# Substitutions in a minibinder against a Pantoea racemase family protein

The target is an aspartate/glutamate racemase family protein from Pantoea.

Target sequence: MIDATLEHIAPQGKRVVVLGSQMLYQSRLYQDALTQQHAEIVNVAASTQQLVTRCINEIKATKSVSELSMRQLADAVNSWKQQGATHIILACTELSLLKHSAIWQEMTLIDSSEALARAALRAISFRRLRD

Starting binder sequence: HNHHDRPLTEAEVDRTVDEVVGWIIEAFRTGQYDTAADKIVNKLRDQLGDVLNARDLGVFMEYAINYAMKKSGDYSLDKAERMFDAVMESFANQ

Computed backbone of the complex, before any changes:
């Protein structure tokens, strides 16, 4: 069943961190999709959301992440590990530059872009029912 | 609002994602980002109607562009940014 779980957004029963833009954190689309998959989402604190946004902006501007931002991100990764996180979804094109970085340590990176696109579109279409 | 009173079927979701990703990949190849953006916005408004907003569009497009990069093997961040910006501008102007 290990390979079968890669067809979903995230494997069931795992604690997952989702990293992306502020649009992602302000939207319920990824949370609704992950809840439907029974994934446990590790909360990303507001200050860490701002750090991730800074990393994205640095990548947009310079195609790299500054040493300071990398150190702060490494601290965040350690904190997520201590909270039991094992998986990270890089839900932003800029962050894909870091996909081969050692900063993620033994964390499993998931490319869920196809599944997340489908889930987001589906979730938007359900909004009529909520109202 | 045509048939926008109920959720999209799985077939409609699949076709819409495939078409959007196809237009993104074509834009990566041709450089015609504004043309692709208009097609994408027109398709999404046709499928989703008034429930589509800029925030949700942005989230969807981040995923679709990532998928297009994986599927095409073209990982240019400059192209990804141009595609995203063109879509957001097209949506705002319509």
């Amino acid at each position: 069943m290990i390979d079968a779980t890669l067809e979903h957004i995230a494997p069931q029963g795992k604690r997952v961190v989702v990293l992306g833009s502020q649009m992602l954190y302000q939207s319920r689309l990824y949370q609704d999709a992950l809840t439907q998959q029974h994934a446990e989402i590790v909360n990303v604190a507001a200050s860490t959301q701002q750090l991730v946004t800074r990393c994205i902006n640095e990548i947009k501007a310079t195609k790299s992440v500054s040493e300071l931002s990398m150190r702060q991100l490494a601290d965040a990764v350690n904190s997520w590990k201590q909270q039991g996180a094992t998986h990270i979804i890089l839900a932003c094109t800029e962050l894909s530059l870091l996909k081969h970085s050692a900063i993620w340590q033994e964390m499993t990176l998931i490319d869920s872009s196809e599944a997340l696109a489908r889930a987001a579109l589906r979730a938007i279409s359900f909004r009529r029912l909520r109202d | 609002h045509n048939h926008h009173d109920r959720p999209l079927t799985e077939a409609e979701v699949d076709r819409t994602v495939d078409e959007v990703v196809g237009w993104i990949i074509e834009a990566f190849r041709t450089g015609q980002y504004d043309t692709a953006a208009d097609k994408i916005v027109n398709k999404l408004r046709d499928q989703l109607g008034d429930v589509l907003n800029a925030r949700d569009l942005g989230v969807f497009m981040e995923y679709a562009i990532n998928y297009a990069m994986k599927k095409s093997g073209d990982y240019s961040l400059d192209k990804a940014e141009r595609m995203f910006d063109a879509v957001m501008e097209s949506f705002a102007n319509q």

All structures are modeled, and every effect on binding is a prediction rather than a measurement.

## Gly58→Leu/Leu77→Ser

The Gly58→Leu/Leu77→Ser mutant is expected to be a weaker binder than the starting design, which remains the reference, the best design so far. Leu58 gains packing against target Met23. Ser77 hydrogen-bonds to target Lys63 but gives up leucine's contacts with target Thr93, Glu94 and Leu97, a loss that may outweigh the gains.

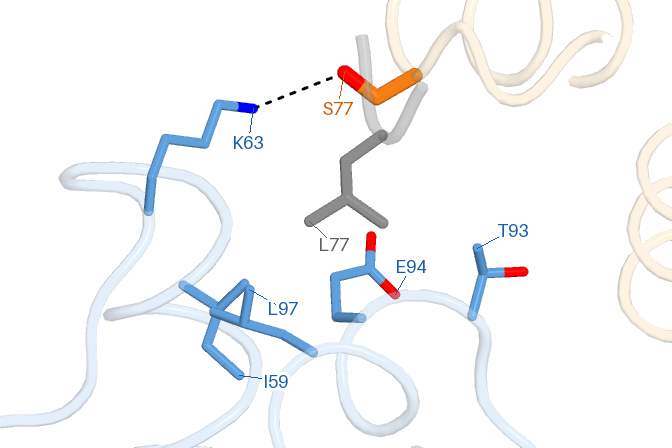
Leu77→Ser, with the old side chain gray, the new one orange, and target residues including Lys63, Thr93, Glu94 and Leu97 blue. Only one of the repeated predictions is pictured each time, with dashes for its possible hydrogen bonds; the discussion ignores those that don't recur across predictions.

## Leu48→Met/Leu77→Ser

Leu48→Met/Leu77→Ser is inferior to the reference by the score. Met48 still lies against target Leu121, Ile124 and Ser125, although the backbone hydrogen bond to target Arg128 disappears. Ser77 only grazes target Glu94. Either substitution could be responsible.

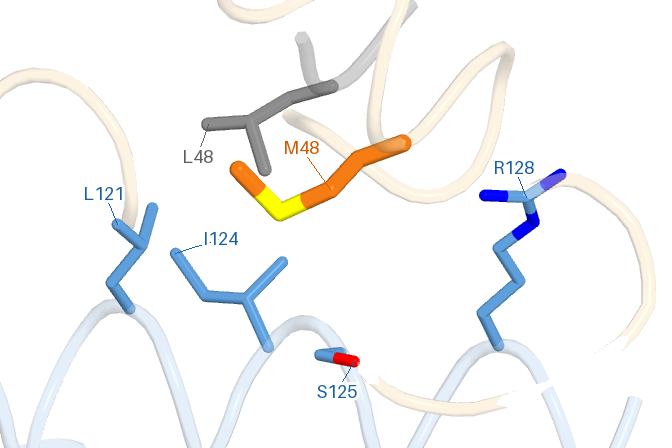
Leu48→Met beside target Leu121, Ile124, Ser125 and Arg128.

## Asn66→Glu/Leu77→Ala

With Asn66→Glu/Leu77→Ala, a weaker binder is expected. Glu66 keeps the contacts with target Thr93 and Ser113, while Ala77 has no lasting partner. All three mutants that shorten Leu77 also lose the salt bridge from binder Lys70 to target Asp111. Leucine's nonpolar bulk probably helps seat this region, though none isolates its effect.

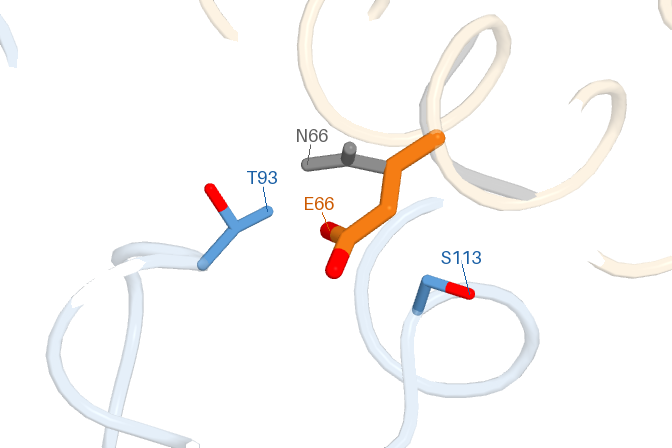
Asn66→Glu near target Thr93 and Ser113, with the old binder overlaid on the new pose.

## Arg6→Ala/Leu44→Phe/Tyr75→Met

Arg6→Ala/Leu44→Phe/Tyr75→Met is far inferior by the score. The original residues only skim the target: Arg6 at target Ser125 and Arg128, Leu44 at target Leu121, and Tyr75 at target Lys99. The mutant cannot be placed reliably on the target, so contacts offer no explanation.

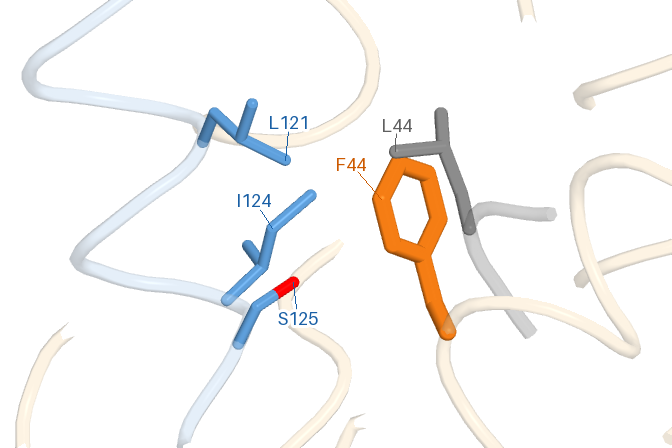
Leu44→Phe with target Leu121, Ile124 and Ser125.

## Tyr75→Lys

Tyr75→Lys is expected to give a stronger binder and becomes the reference. The loop tyrosine only brushes target Lys99, and the lysine makes no persistent contact, leaving the improvement unexplained.

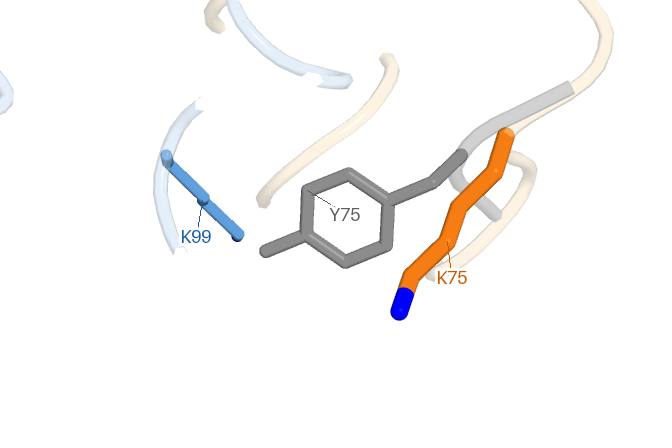
Tyr75→Lys with target Lys99.

## Arg55→Glu

By the score, Arg55→Glu is inferior to the new reference. Arg55, in binder helix 3, rests against target Gln26 and Ser27, which the shorter glutamate scarcely reaches. Lost packing here and at binder Val51, Lys70 and Leu77 may account for the decline in this background.

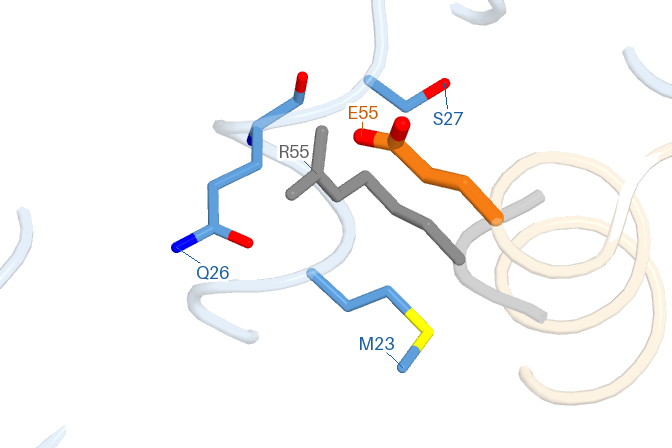
Arg55→Glu near target Met23, Gln26 and Ser27.

## Val20→Ile/Arg55→Glu/Tyr63→Leu

Val20→Ile/Arg55→Glu/Tyr63→Leu is superior by the score, and all three substitutions are carried forward. In helix 3, Leu63 retains tyrosine's contacts with target Leu116 and Ala117 but not Leu24 and Ala120. Binder Glu62 gains packing against target Met23. Neither residue at position 20 steadily touches the target, and Glu55 again hardly does.

Since Glu55 alone is unfavorable, the gain probably involves Ile20, Leu63 or both. A compact aliphatic residue at 63 may suit this nonpolar patch.

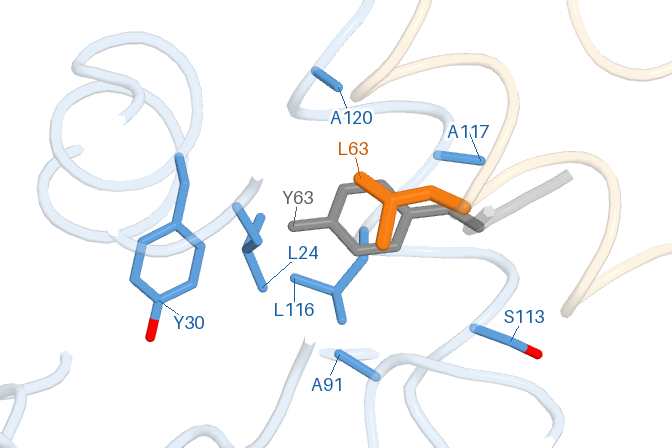
Tyr63→Leu among target residues including Leu24, Leu116, Ala117 and Ala120.

## Pro7→Met/Phe60→Gln/Tyr67→Thr

A much weaker binder is expected from Pro7→Met/Phe60→Gln/Tyr67→Thr. Met7 adds a contact with target Arg122. In helix 3, Gln60 hydrogen-bonds to the backbone of target Ala117 and Leu121, where phenylalanine packed, and Thr67 takes over tyrosine's partners, target Ser113 and Glu114. The new hydrogen bonds may not repay the loss of two aromatic rings and the cost of putting an amide on a hydrophobic surface.

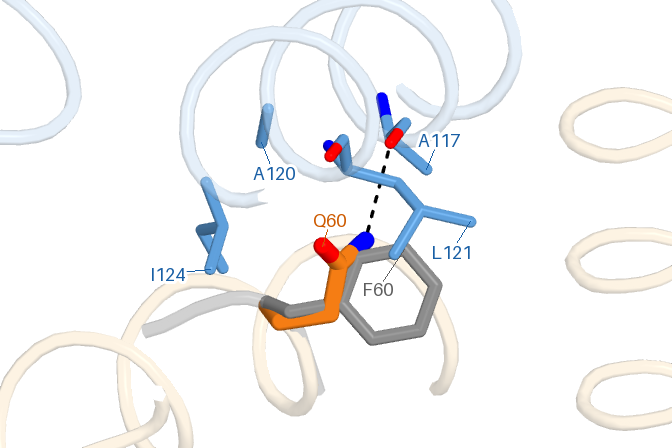
Phe60→Gln with target Ala117, Ala120, Leu121 and Ile124.

## Asp5→Asn/Lys70→Ser

The Asp5→Asn/Lys70→Ser mutant is expected to be a stronger binder and replaces the reference. In the N-terminal loop, Asp5 only grazes target Arg128, whereas Asn5 lies against target Leu129 and Arg130 and hydrogen-bonds to the latter's backbone. In helix 3, Ser70 exchanges lysine's salt bridge with target Asp111 for a hydrogen bond. Binder Leu63 also gains contact with target Leu24. The two substitutions' contributions cannot be separated.

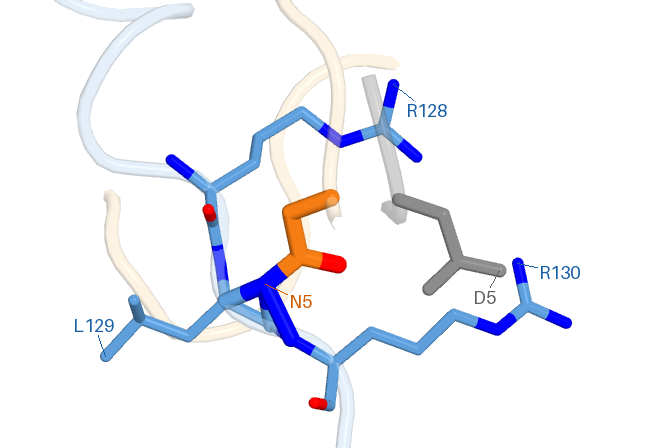
Asp5→Asn alongside target Arg128, Leu129 and Arg130.

## Leu48→Gln/Val59→Gln/Tyr67→Asn

Leu48→Gln/Val59→Gln/Tyr67→Asn is far inferior by the score and yields no dependable model of the complex. In the reference, Leu48 covers target Leu121, Ile124 and Ser125; Val59 meets target Met23, Ser27 and Leu29; and Tyr67 lies on target Ser113 and Glu114. Three amides plausibly remove too much nonpolar surface.

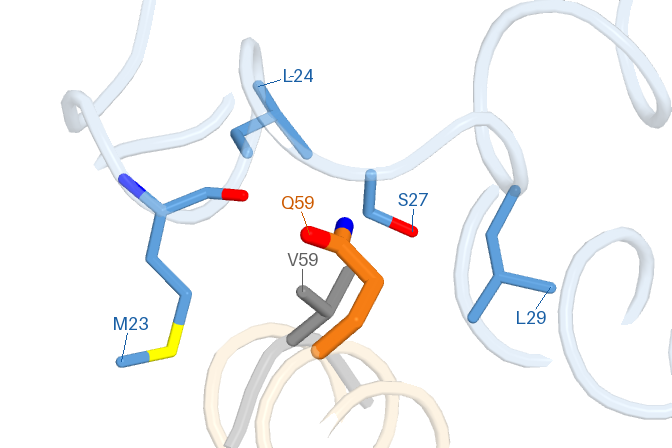
Val59→Gln with target Met23, Leu24, Ser27 and Leu29.

## Leu48→Tyr/Asp56→Gly/Ala64→Leu

Leu48→Tyr/Asp56→Gly/Ala64→Leu is expected to be a much weaker binder. Tyr48 keeps leucine's partners and hydrogen-bonds to the backbone of target Leu121, while Leu64 meets target Ala117 more fully than alanine. Gly56, however, forfeits the salt bridge to target Arg127 and may destabilize helix 3. Binder Val17 also loses target Ala117 and Leu121, perhaps because the bulkier residues shift the fit.

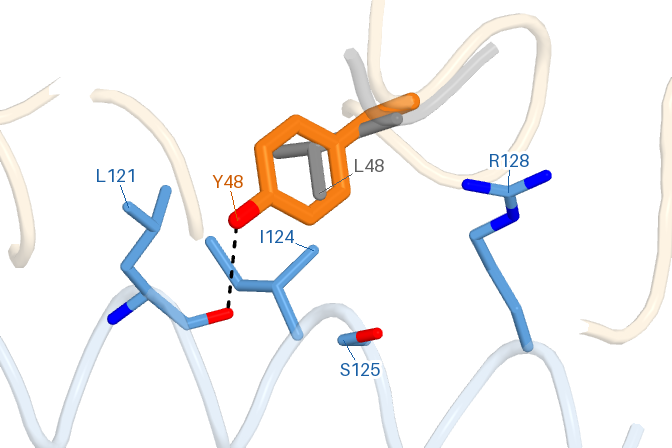
Leu48→Tyr beside target Leu121, Ile124, Ser125 and Arg128.

## Val59→Met

The single substitution Val59→Met is inferior by the score. The longer side chain keeps target Ser27 but trades target Met23 and Leu29 for Ala120 and Ile124. Binder Asn66 also loses its hydrogen bond to target Ser96. Compact, branched valine appears to fit better.

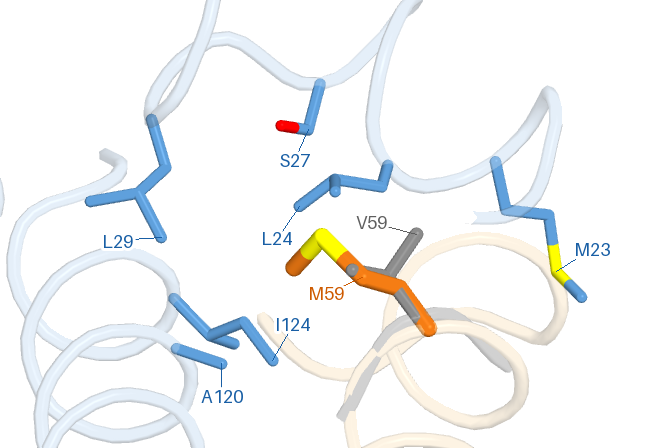
Val59→Met among target residues including Met23, Ser27, Leu29, Ala120 and Ile124.

## Val51→His

Val51→His leaves predicted binding about the same, and the reference stands. Valine in this loop touches target Arg127 and Arg128, while histidine keeps only Arg128, suggesting that its contact with Arg127 matters little.

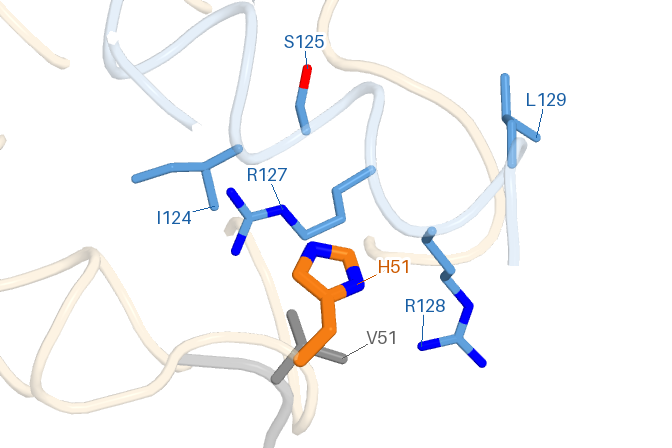
Val51→His along target residues Ile124, Ser125, Arg127, Arg128 and Leu129.

## Leu8→Asn/Asp56→Val/Asn66→Phe

For Leu8→Asn/Asp56→Val/Asn66→Phe, the expectation is a much weaker binder. Asn8 loses leucine's packing against target Leu121 and Ser125 and the backbone hydrogen bond to the latter. Val56 retains target Ile124 but cannot form the salt bridge with target Arg127. Phe66 spreads over target Leu90 through Thr93 and Ser113 while surrendering the hydrogen bond to target Ser96. Its wider packing apparently cannot offset the combined losses.

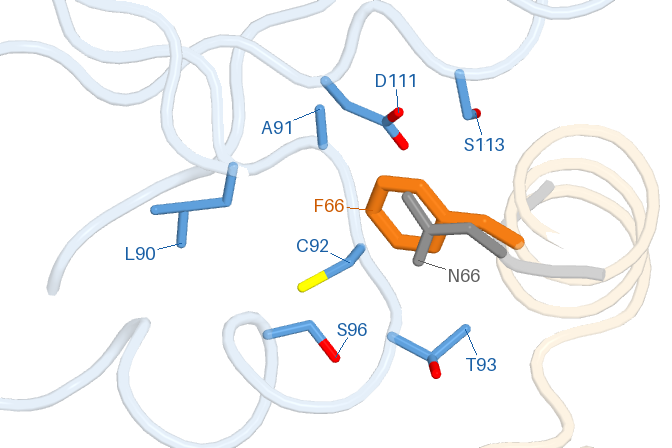
Asn66→Phe with target residues including Leu90 through Thr93, Ser96 and Ser113.

## Ser70→Val

Ser70→Val is far inferior by the score. Valine cannot replace serine's hydrogen bond and only brushes target Asp111 and Ser113. Nearby, binder Asn66 loses target Cys92 and Ser96. Because lysine and serine both engage the carboxylate of target Asp111, this position probably needs a polar donor.

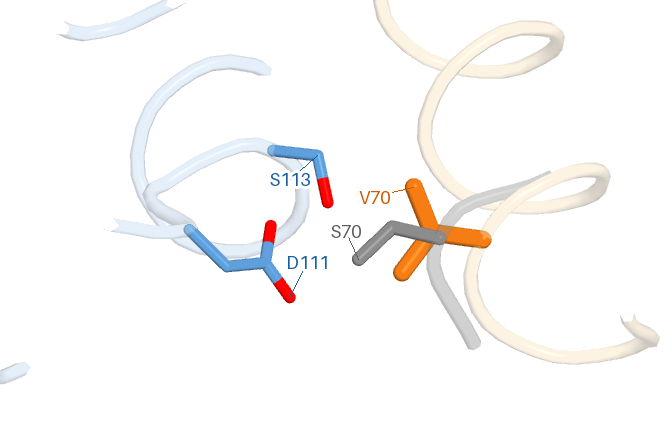
Ser70→Val near target Asp111 and Ser113.

## Glu10→Asp/Gln47→Gly

Glu10→Asp/Gln47→Gly is comparable to the reference by the score and is not adopted. In helix 1, the shorter Asp10 preserves the salt bridge to target Arg122, though not the packing. At position 47, in helix 2, the backbone hydrogen bond to target Arg128 disappears without evident cost.

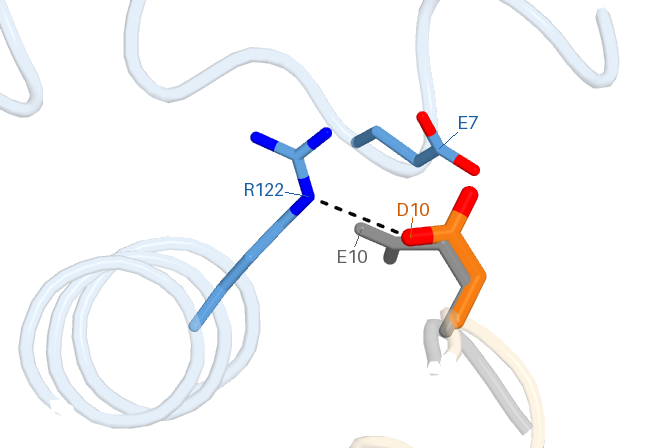
Glu10→Asp with target Glu7 and Arg122.

## His1→Arg/His4→Trp/Arg6→Trp

His1→Arg/His4→Trp/Arg6→Trp is expected to bind about as well as the reference, which is retained. Position 1 still has no stable partner. Trp4 and Trp6 replace glancing contacts with packing against target Arg128 and Leu129, respectively, while binder Asn5 loses target Leu129. Extra bulk between these terminal loops seems to add little.

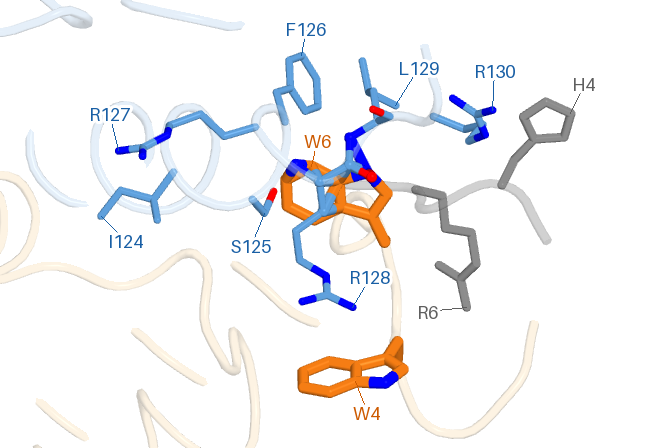
Arg6→Trp and His4→Trp beside target Ile124 through Arg130.

## Final design and predicted preferences

The best design carries Asp5→Asn/Val20→Ile/Arg55→Glu/Tyr63→Leu/Lys70→Ser/Tyr75→Lys and is expected to be a much stronger binder than the start.

Final binder sequence: HNHHNRPLTEAEVDRTVDEIVGWIIEAFRTGQYDTAADKIVNKLRDQLGDVLNAEDLGVFMELAINYAMSKSGDKSLDKAERMFDAVMESFANQ

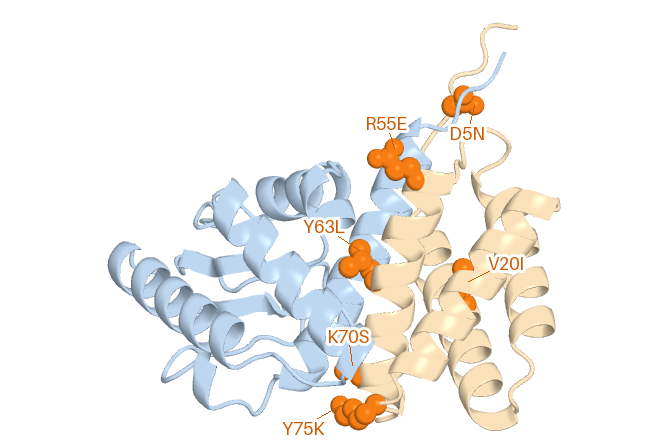
The final complex, with the target pale blue, the binder pale orange and side chains that differ from the start as orange spheres.

The predictions favor a hydrophobic center. Binder Leu8, Val17, Leu48, Phe60 and Leu63 cover the target helix bearing Leu116, Ala117, Leu121 and Ile124. Binder Val59 fits against target Met23 and Leu29, and binder Leu77 against target Thr93 and Leu97. Of these positions, only 59 is tested alone.

Around that center, they favor matched polar groups: acids at binder positions 10, 14 and 56 for target Arg122, Arg118 and Arg127, respectively, and a donor such as Ser70 for target Asp111. Binder Asn5, Asn66 and Tyr67 supply further hydrogen bonds.

They argue against valine at binder position 70 and methionine at 59. With less certainty, since the evidence comes from combined substitutions, they also disfavor putting amides in the hydrophobic center, shortening Leu77 and removing the charge of Asp56.